# Mutating a nanobody against a Glycomyces HPr family protein

The starting design is a nanobody (VHH) that sets its CDR3 and part of its framework against an HPr family phosphocarrier protein from Glycomyces. All structures and outcomes here are computed predictions, not assay results.

Target: MAERRVKVTTEVGIQARPATVFVETAAQSAGEVFIAKTDGERHDAKSILQVLVLDVRPGDEIVLTGDDEDVLDRLAALVSASGTTGEHAGAEDGRDFADIDER

Starting nanobody: EVQLVESGGGLVQPGGSLRLSCAASDYLSRFNAVGWYRQAPGKGREFVAAITSGGRTDYADSVKGRFTISRDNSKNTVYLQMNSLRAEDTAVYYCAAVRLGPRNQLYWGQGTQVTVSS

Numbering is sequential along each chain. Binder Y37, V98, L100, L106 and W108 cover a hydrophobic helical patch formed by target I48, L49, L52 and V53, and binder F47 rests against target Q50. In CDR2, binder R56 forms a salt bridge with target D44.

## V98->L

Problem: Binder V98, in CDR3, nestles against target I48, L49 and L52. What does leucine do here?

Solution: The modelled interaction gets much weaker, with no reliable pose. The longer side chain probably overfills a snug site. Valine stays.

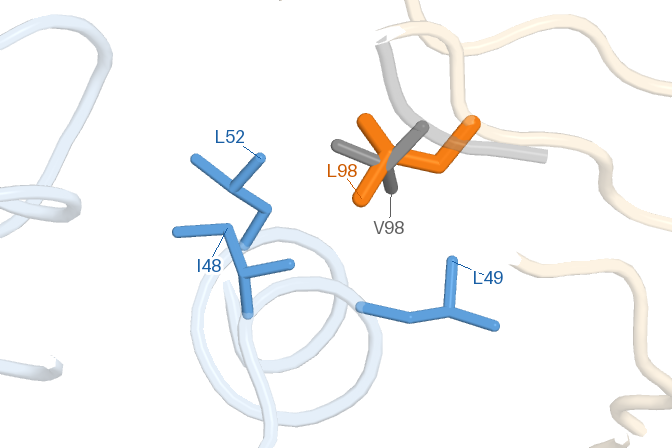
V98->L beside target I48, L49 and L52, with the old side chain gray, the new one orange and target residues blue. Here and below, any dashes link polar atoms that lie close in one sampled model; the text goes by what most predictions agree on, which may be fewer bonds.

## A50->W

Problem: Binder A50, in CDR2, only grazes target L49. How does tryptophan fare?

Solution: Predicted binding falls sharply, and no dependable pose emerges. There is likely too little room for the rings, so alanine remains.

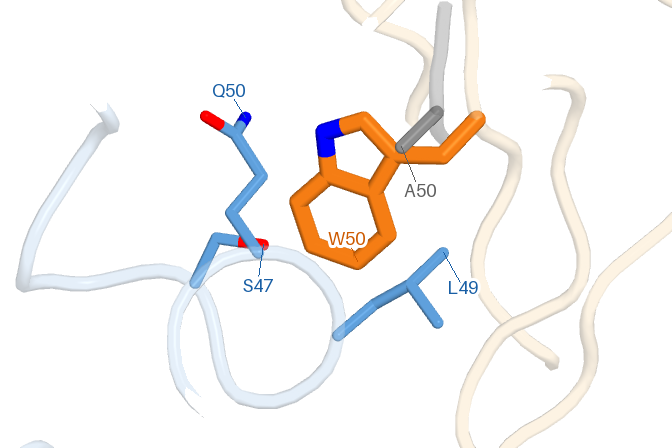
A50->W near target S47, L49 and Q50.

## D58->R + N104->S

Problem: Binder D58 (CDR2) hydrogen-bonds to target Q50 but lies near the like-charged target D44. Binder N104 (CDR3) touches target A16 and hydrogen-bonds to its backbone and to target T20. What happens when both change?

Solution: The modelled interaction gets stronger, making this the best design so far. The pose shifts, and R58 forms salt bridges with target D44 and D101, bonds to the K46 backbone and touches S47. S104 keeps the target A16 contacts and exchanges the T20 bond for contact with L52. Binder N32 and T52 also engage target F97, D101 and E102. Replacing repulsion with attraction plausibly helps, but neither mutation is tested alone.

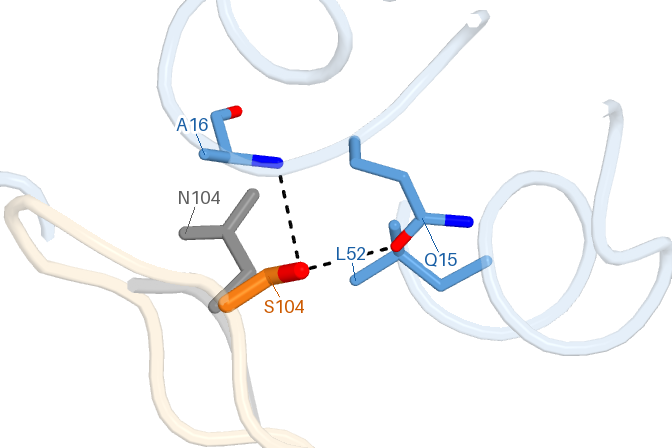
N104->S near target Q15, A16 and L52.

## A50->I

Problem: Binder A50 lies at the edge of target L49. What about isoleucine?

Solution: The computed interaction is far weaker, without a credible pose. As with tryptophan, added bulk seems to crowd the site. Alanine is kept.

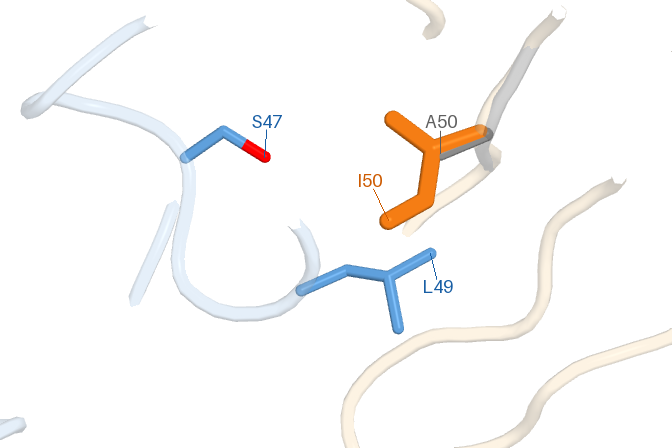
A50->I near target S47 and L49.

## N32->E

Problem: Binder N32, in CDR1, hydrogen-bonds to the target F97 backbone and leans on target I100. What does glutamate change?

Solution: The modelled interaction weakens, so asparagine stays. The pose moves, E32 merely brushes target I48, and CDR2 loses contacts with target D101 and E102. Glutamate lacks the amide's hydrogen-bond donor and may be repelled by this acidic loop.

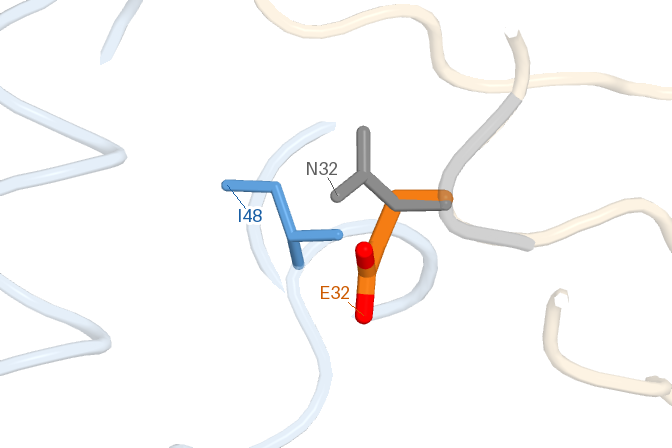
N32->E near target I48.

## G35->T + G101->N

Problem: Binder G35 (CDR1) grazes target L49, while binder G101 (CDR3) skims target A16, R17 and F97. What follows from giving both side chains?

Solution: Predicted binding is much weaker, with no trustworthy pose. Either site may need glycine's small size or flexibility, and both glycines remain.

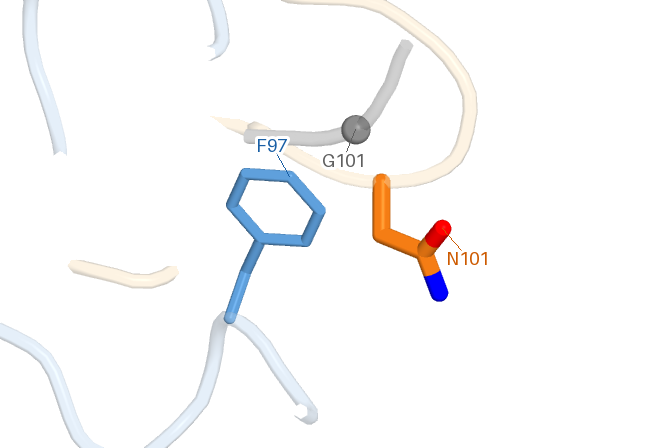
G101->N near target F97.

## L106->I

Problem: Binder L106, in CDR3, rests on target V53. How does its isomer compare?

Solution: Isoleucine gives a weaker modelled interaction and is dropped. It touches target L52 as well as V53, but CDR2 loses its links to target E102 and its salt bridge with D101. The different branching may subtly reseat the binder.

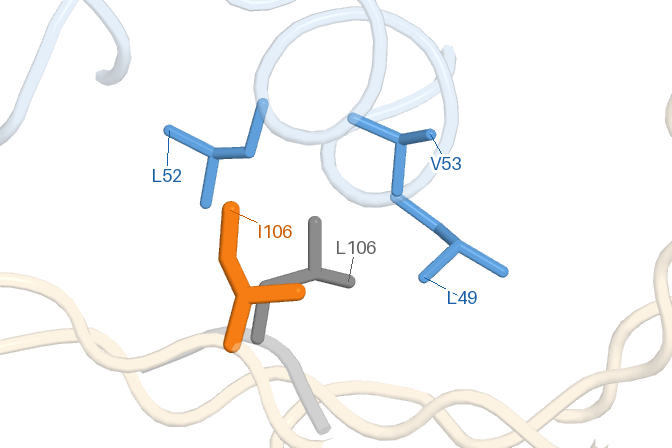
L106->I beside target L49, L52 and V53.

## R56->L

Problem: Binder R56 now makes only glancing contact with target D101, E102 and R103. What does leucine do there?

Solution: The predicted interaction weakens, and arginine stays. L56 finds no lasting partner, the pose shifts, and binder N32 and T52 lose contacts with target F97, D101 and E102. Even a loosely placed positive charge may help hold the acidic loop.

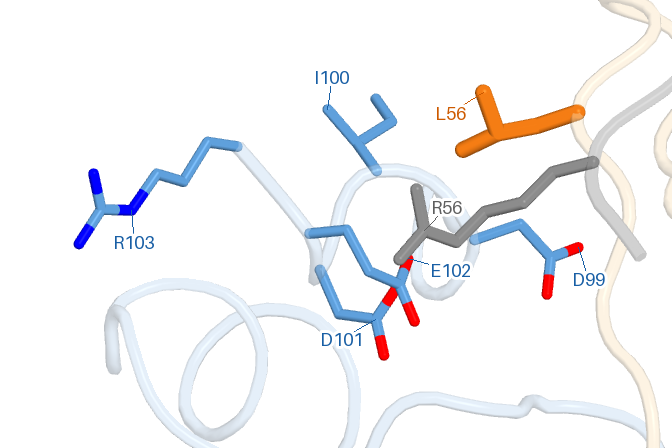
R56->L near target D99 through R103.

## N32->Y + R58->K

Problem: Binder N32 holds target F97 and I100. Binder R58 pairs with target D44 and D101 and contacts K46 and S47. How do tyrosine and lysine compare?

Solution: Modelled binding drops steeply, leaving no reliable pose, and neither is kept. Tyrosine may be too large, or lysine unable to match arginine's several bonds.

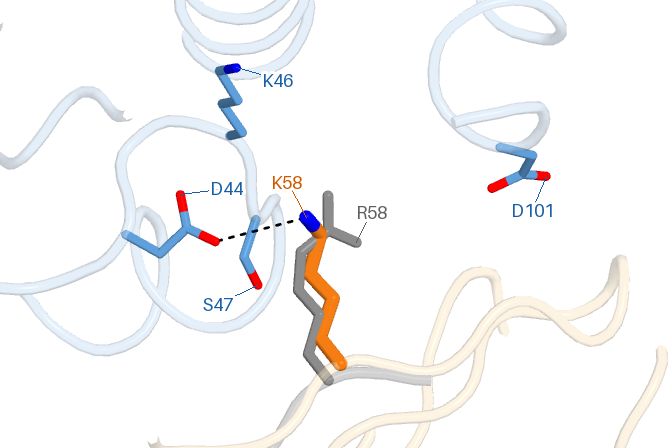
R58->K near target D44, K46, S47 and D101.

## N32->K + L100->M

Problem: Binder N32 bonds to the target F97 backbone, and binder L100 (CDR3) sits against target I48, F97 and I100. What do two long, flexible side chains do?

Solution: The computed interaction becomes much weaker, with no convincing placement. Either mutation could disturb the fit around target F97. Both are discarded.

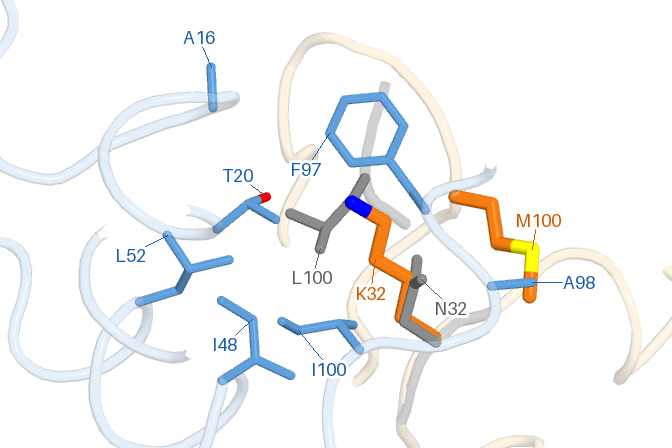
N32->K + L100->M near target A16, T20, I48, L52, F97, A98 and I100.

## S104->D + L106->M

Problem: Binder S104 bonds to the target A16 backbone and touches A16 and L52, while binder L106 covers target V53. What is this pair's effect?

Solution: Predicted binding is far weaker, no dependable pose appears, and neither is retained. Burying a charge beside hydrophobic residues may be costly, though methionine could also be responsible.

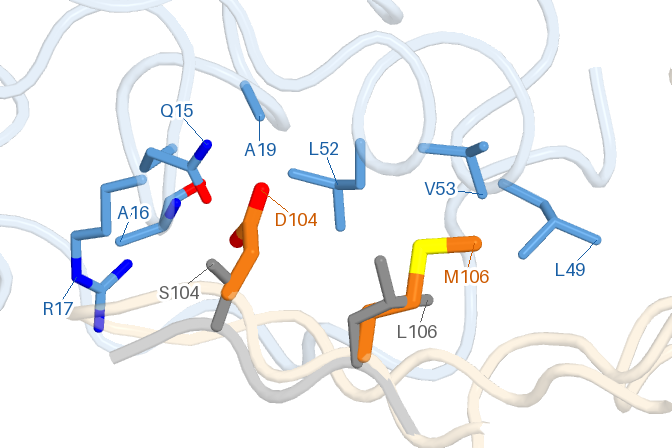
S104->D + L106->M near target A16, L52, V53 and their neighbours.

## T52->S

Problem: Binder T52, in CDR2, touches target D101 and hydrogen-bonds to target E102. What does removing its methyl group do?

Solution: The modelled interaction strengthens, giving the best design so far. S52 keeps the bond to target E102, while binder R58 now lies against target D101. The smaller side chain may let the loop settle more comfortably.

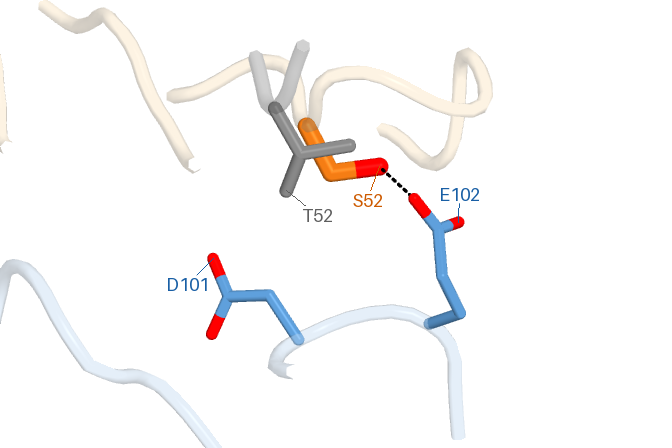
T52->S beside target D101 and E102.

## F31->I

Problem: Binder F31, in CDR1, makes no lasting target contact. Does isoleucine change anything?

Solution: Predicted binding gets stronger, and this becomes the best design so far. I31 also stays clear of the target, while packing against target A16 passes from binder S104 to Q105. These contacts do not explain the gain.

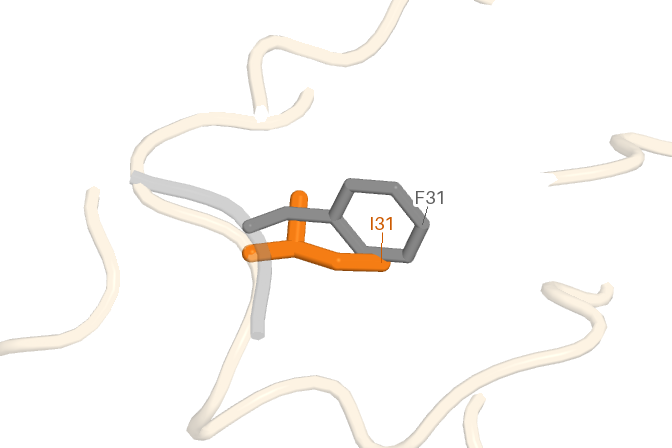
F31->I, with no target residue close enough to draw.

## N32->S + R56->N

Problem: Binder N32 holds target F97 and I100, and binder R56 now hydrogen-bonds to the target R103 backbone. How do shorter polar residues fare?

Solution: The modelled interaction is much weaker, so both are dropped. Neither keeps a steady contact, and binder G54, R58 and L100 lose links to target E102, D101 and I100, respectively. One or both may be too short to secure the loop.

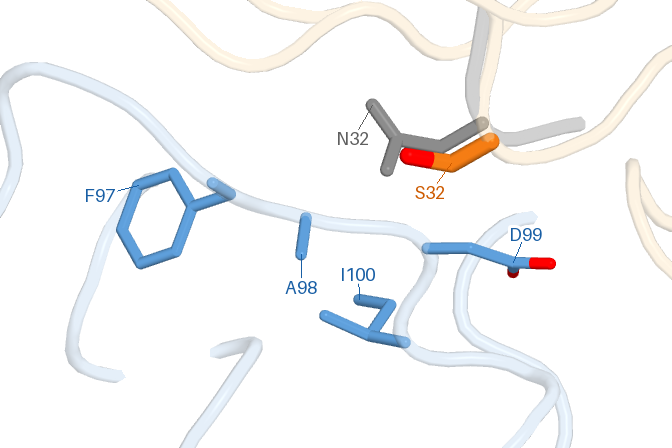
N32->S near target F97, A98, D99 and I100.

## N32->M + G35->Y

Problem: Binder N32 bonds to the target F97 backbone, and binder G35 skims target L49. What do larger side chains bring?

Solution: Computed binding weakens greatly, with no credible pose, and neither is kept. Methionine cannot make asparagine's side-chain bond and tyrosine may clash, but their effects cannot be separated.

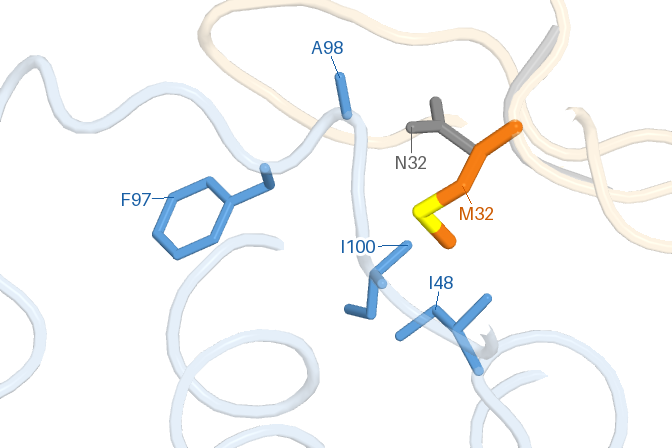
N32->M near target I48, F97, A98 and I100.

## A33->L

Problem: Binder A33, in CDR1, lightly contacts target I48, L49 and D101. What happens with leucine?

Solution: A far weaker modelled interaction results, without a reliable pose. The gap is probably too narrow, so alanine stays.

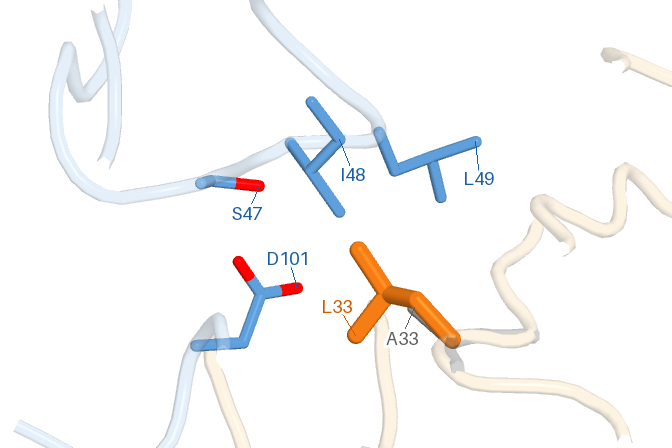
A33->L near target S47, I48, L49 and D101.

## R58->E

Problem: Binder R58 forms a salt bridge with target D44, bonds to the K46 and D101 backbones and lies against S47 and D101. What does reversing its charge do?

Solution: Predicted binding gets weaker, and arginine remains. In a shifted pose, E58 bonds to target Q50 but sits near D44, as the original aspartate did. Binder S104 regains target A16, while contacts with target I100 and E102 are lost. Charge repulsion is a likely cause.

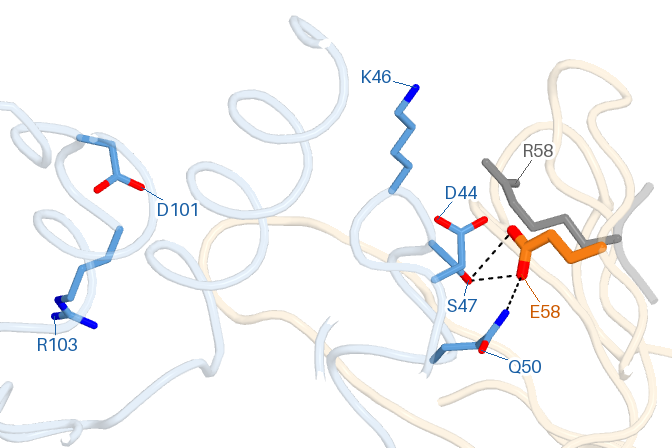
R58->E near target D44, K46, S47, Q50, D101 and R103.

## F31->I + T52->S + D58->R + N104->S

The best design overall carries these four mutations. Its modelled interaction is much stronger than the starting design's, and its interface is predicted with confidence.

Final nanobody: EVQLVESGGGLVQPGGSLRLSCAASDYLSRINAVGWYRQAPGKGREFVAAISSGGRTRYADSVKGRFTISRDNSKNTVYLQMNSLRAEDTAVYYCAAVRLGPRSQLYWGQGTQVTVSS

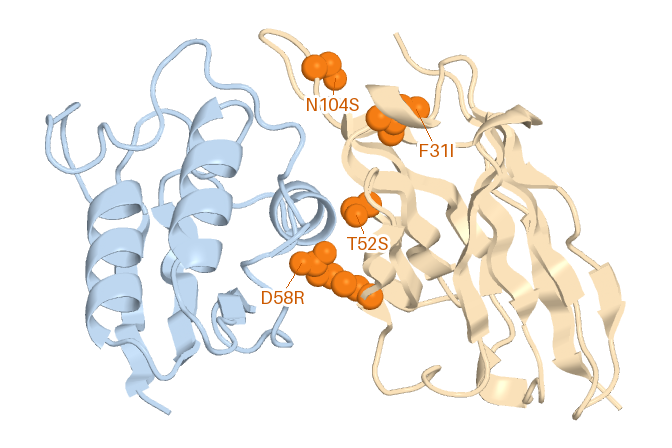
The final complex, with the target pale blue, the binder pale orange and mutated side chains as orange spheres.

## What this target wants

The predictions favor a close hydrophobic fit over target I48, L49, L52 and V53, supplied by binder Y37, V98, L106 and W108, with binder F47 against target Q50. Binder L100 extends this surface to target T20, F97 and I100. Shape matters, since even leucine at 98 or isoleucine at 106 weakens modelled binding.

They also favor polar anchors along the target's loops. Binder R58 pairs with target D44, while binder N32, S52, G54 and R56 hydrogen-bond to target F97, E102 and R103. Isoleucine at binder 31 is preferred for unclear reasons, and serine at 104 is supported only as part of a pair.

The predictions argue against acidic residues at binder 32 and 58, leucine in place of R56, and added bulk at A33 or A50. Binder G35 and G101 are safest left alone, though the evidence comes only from paired mutations.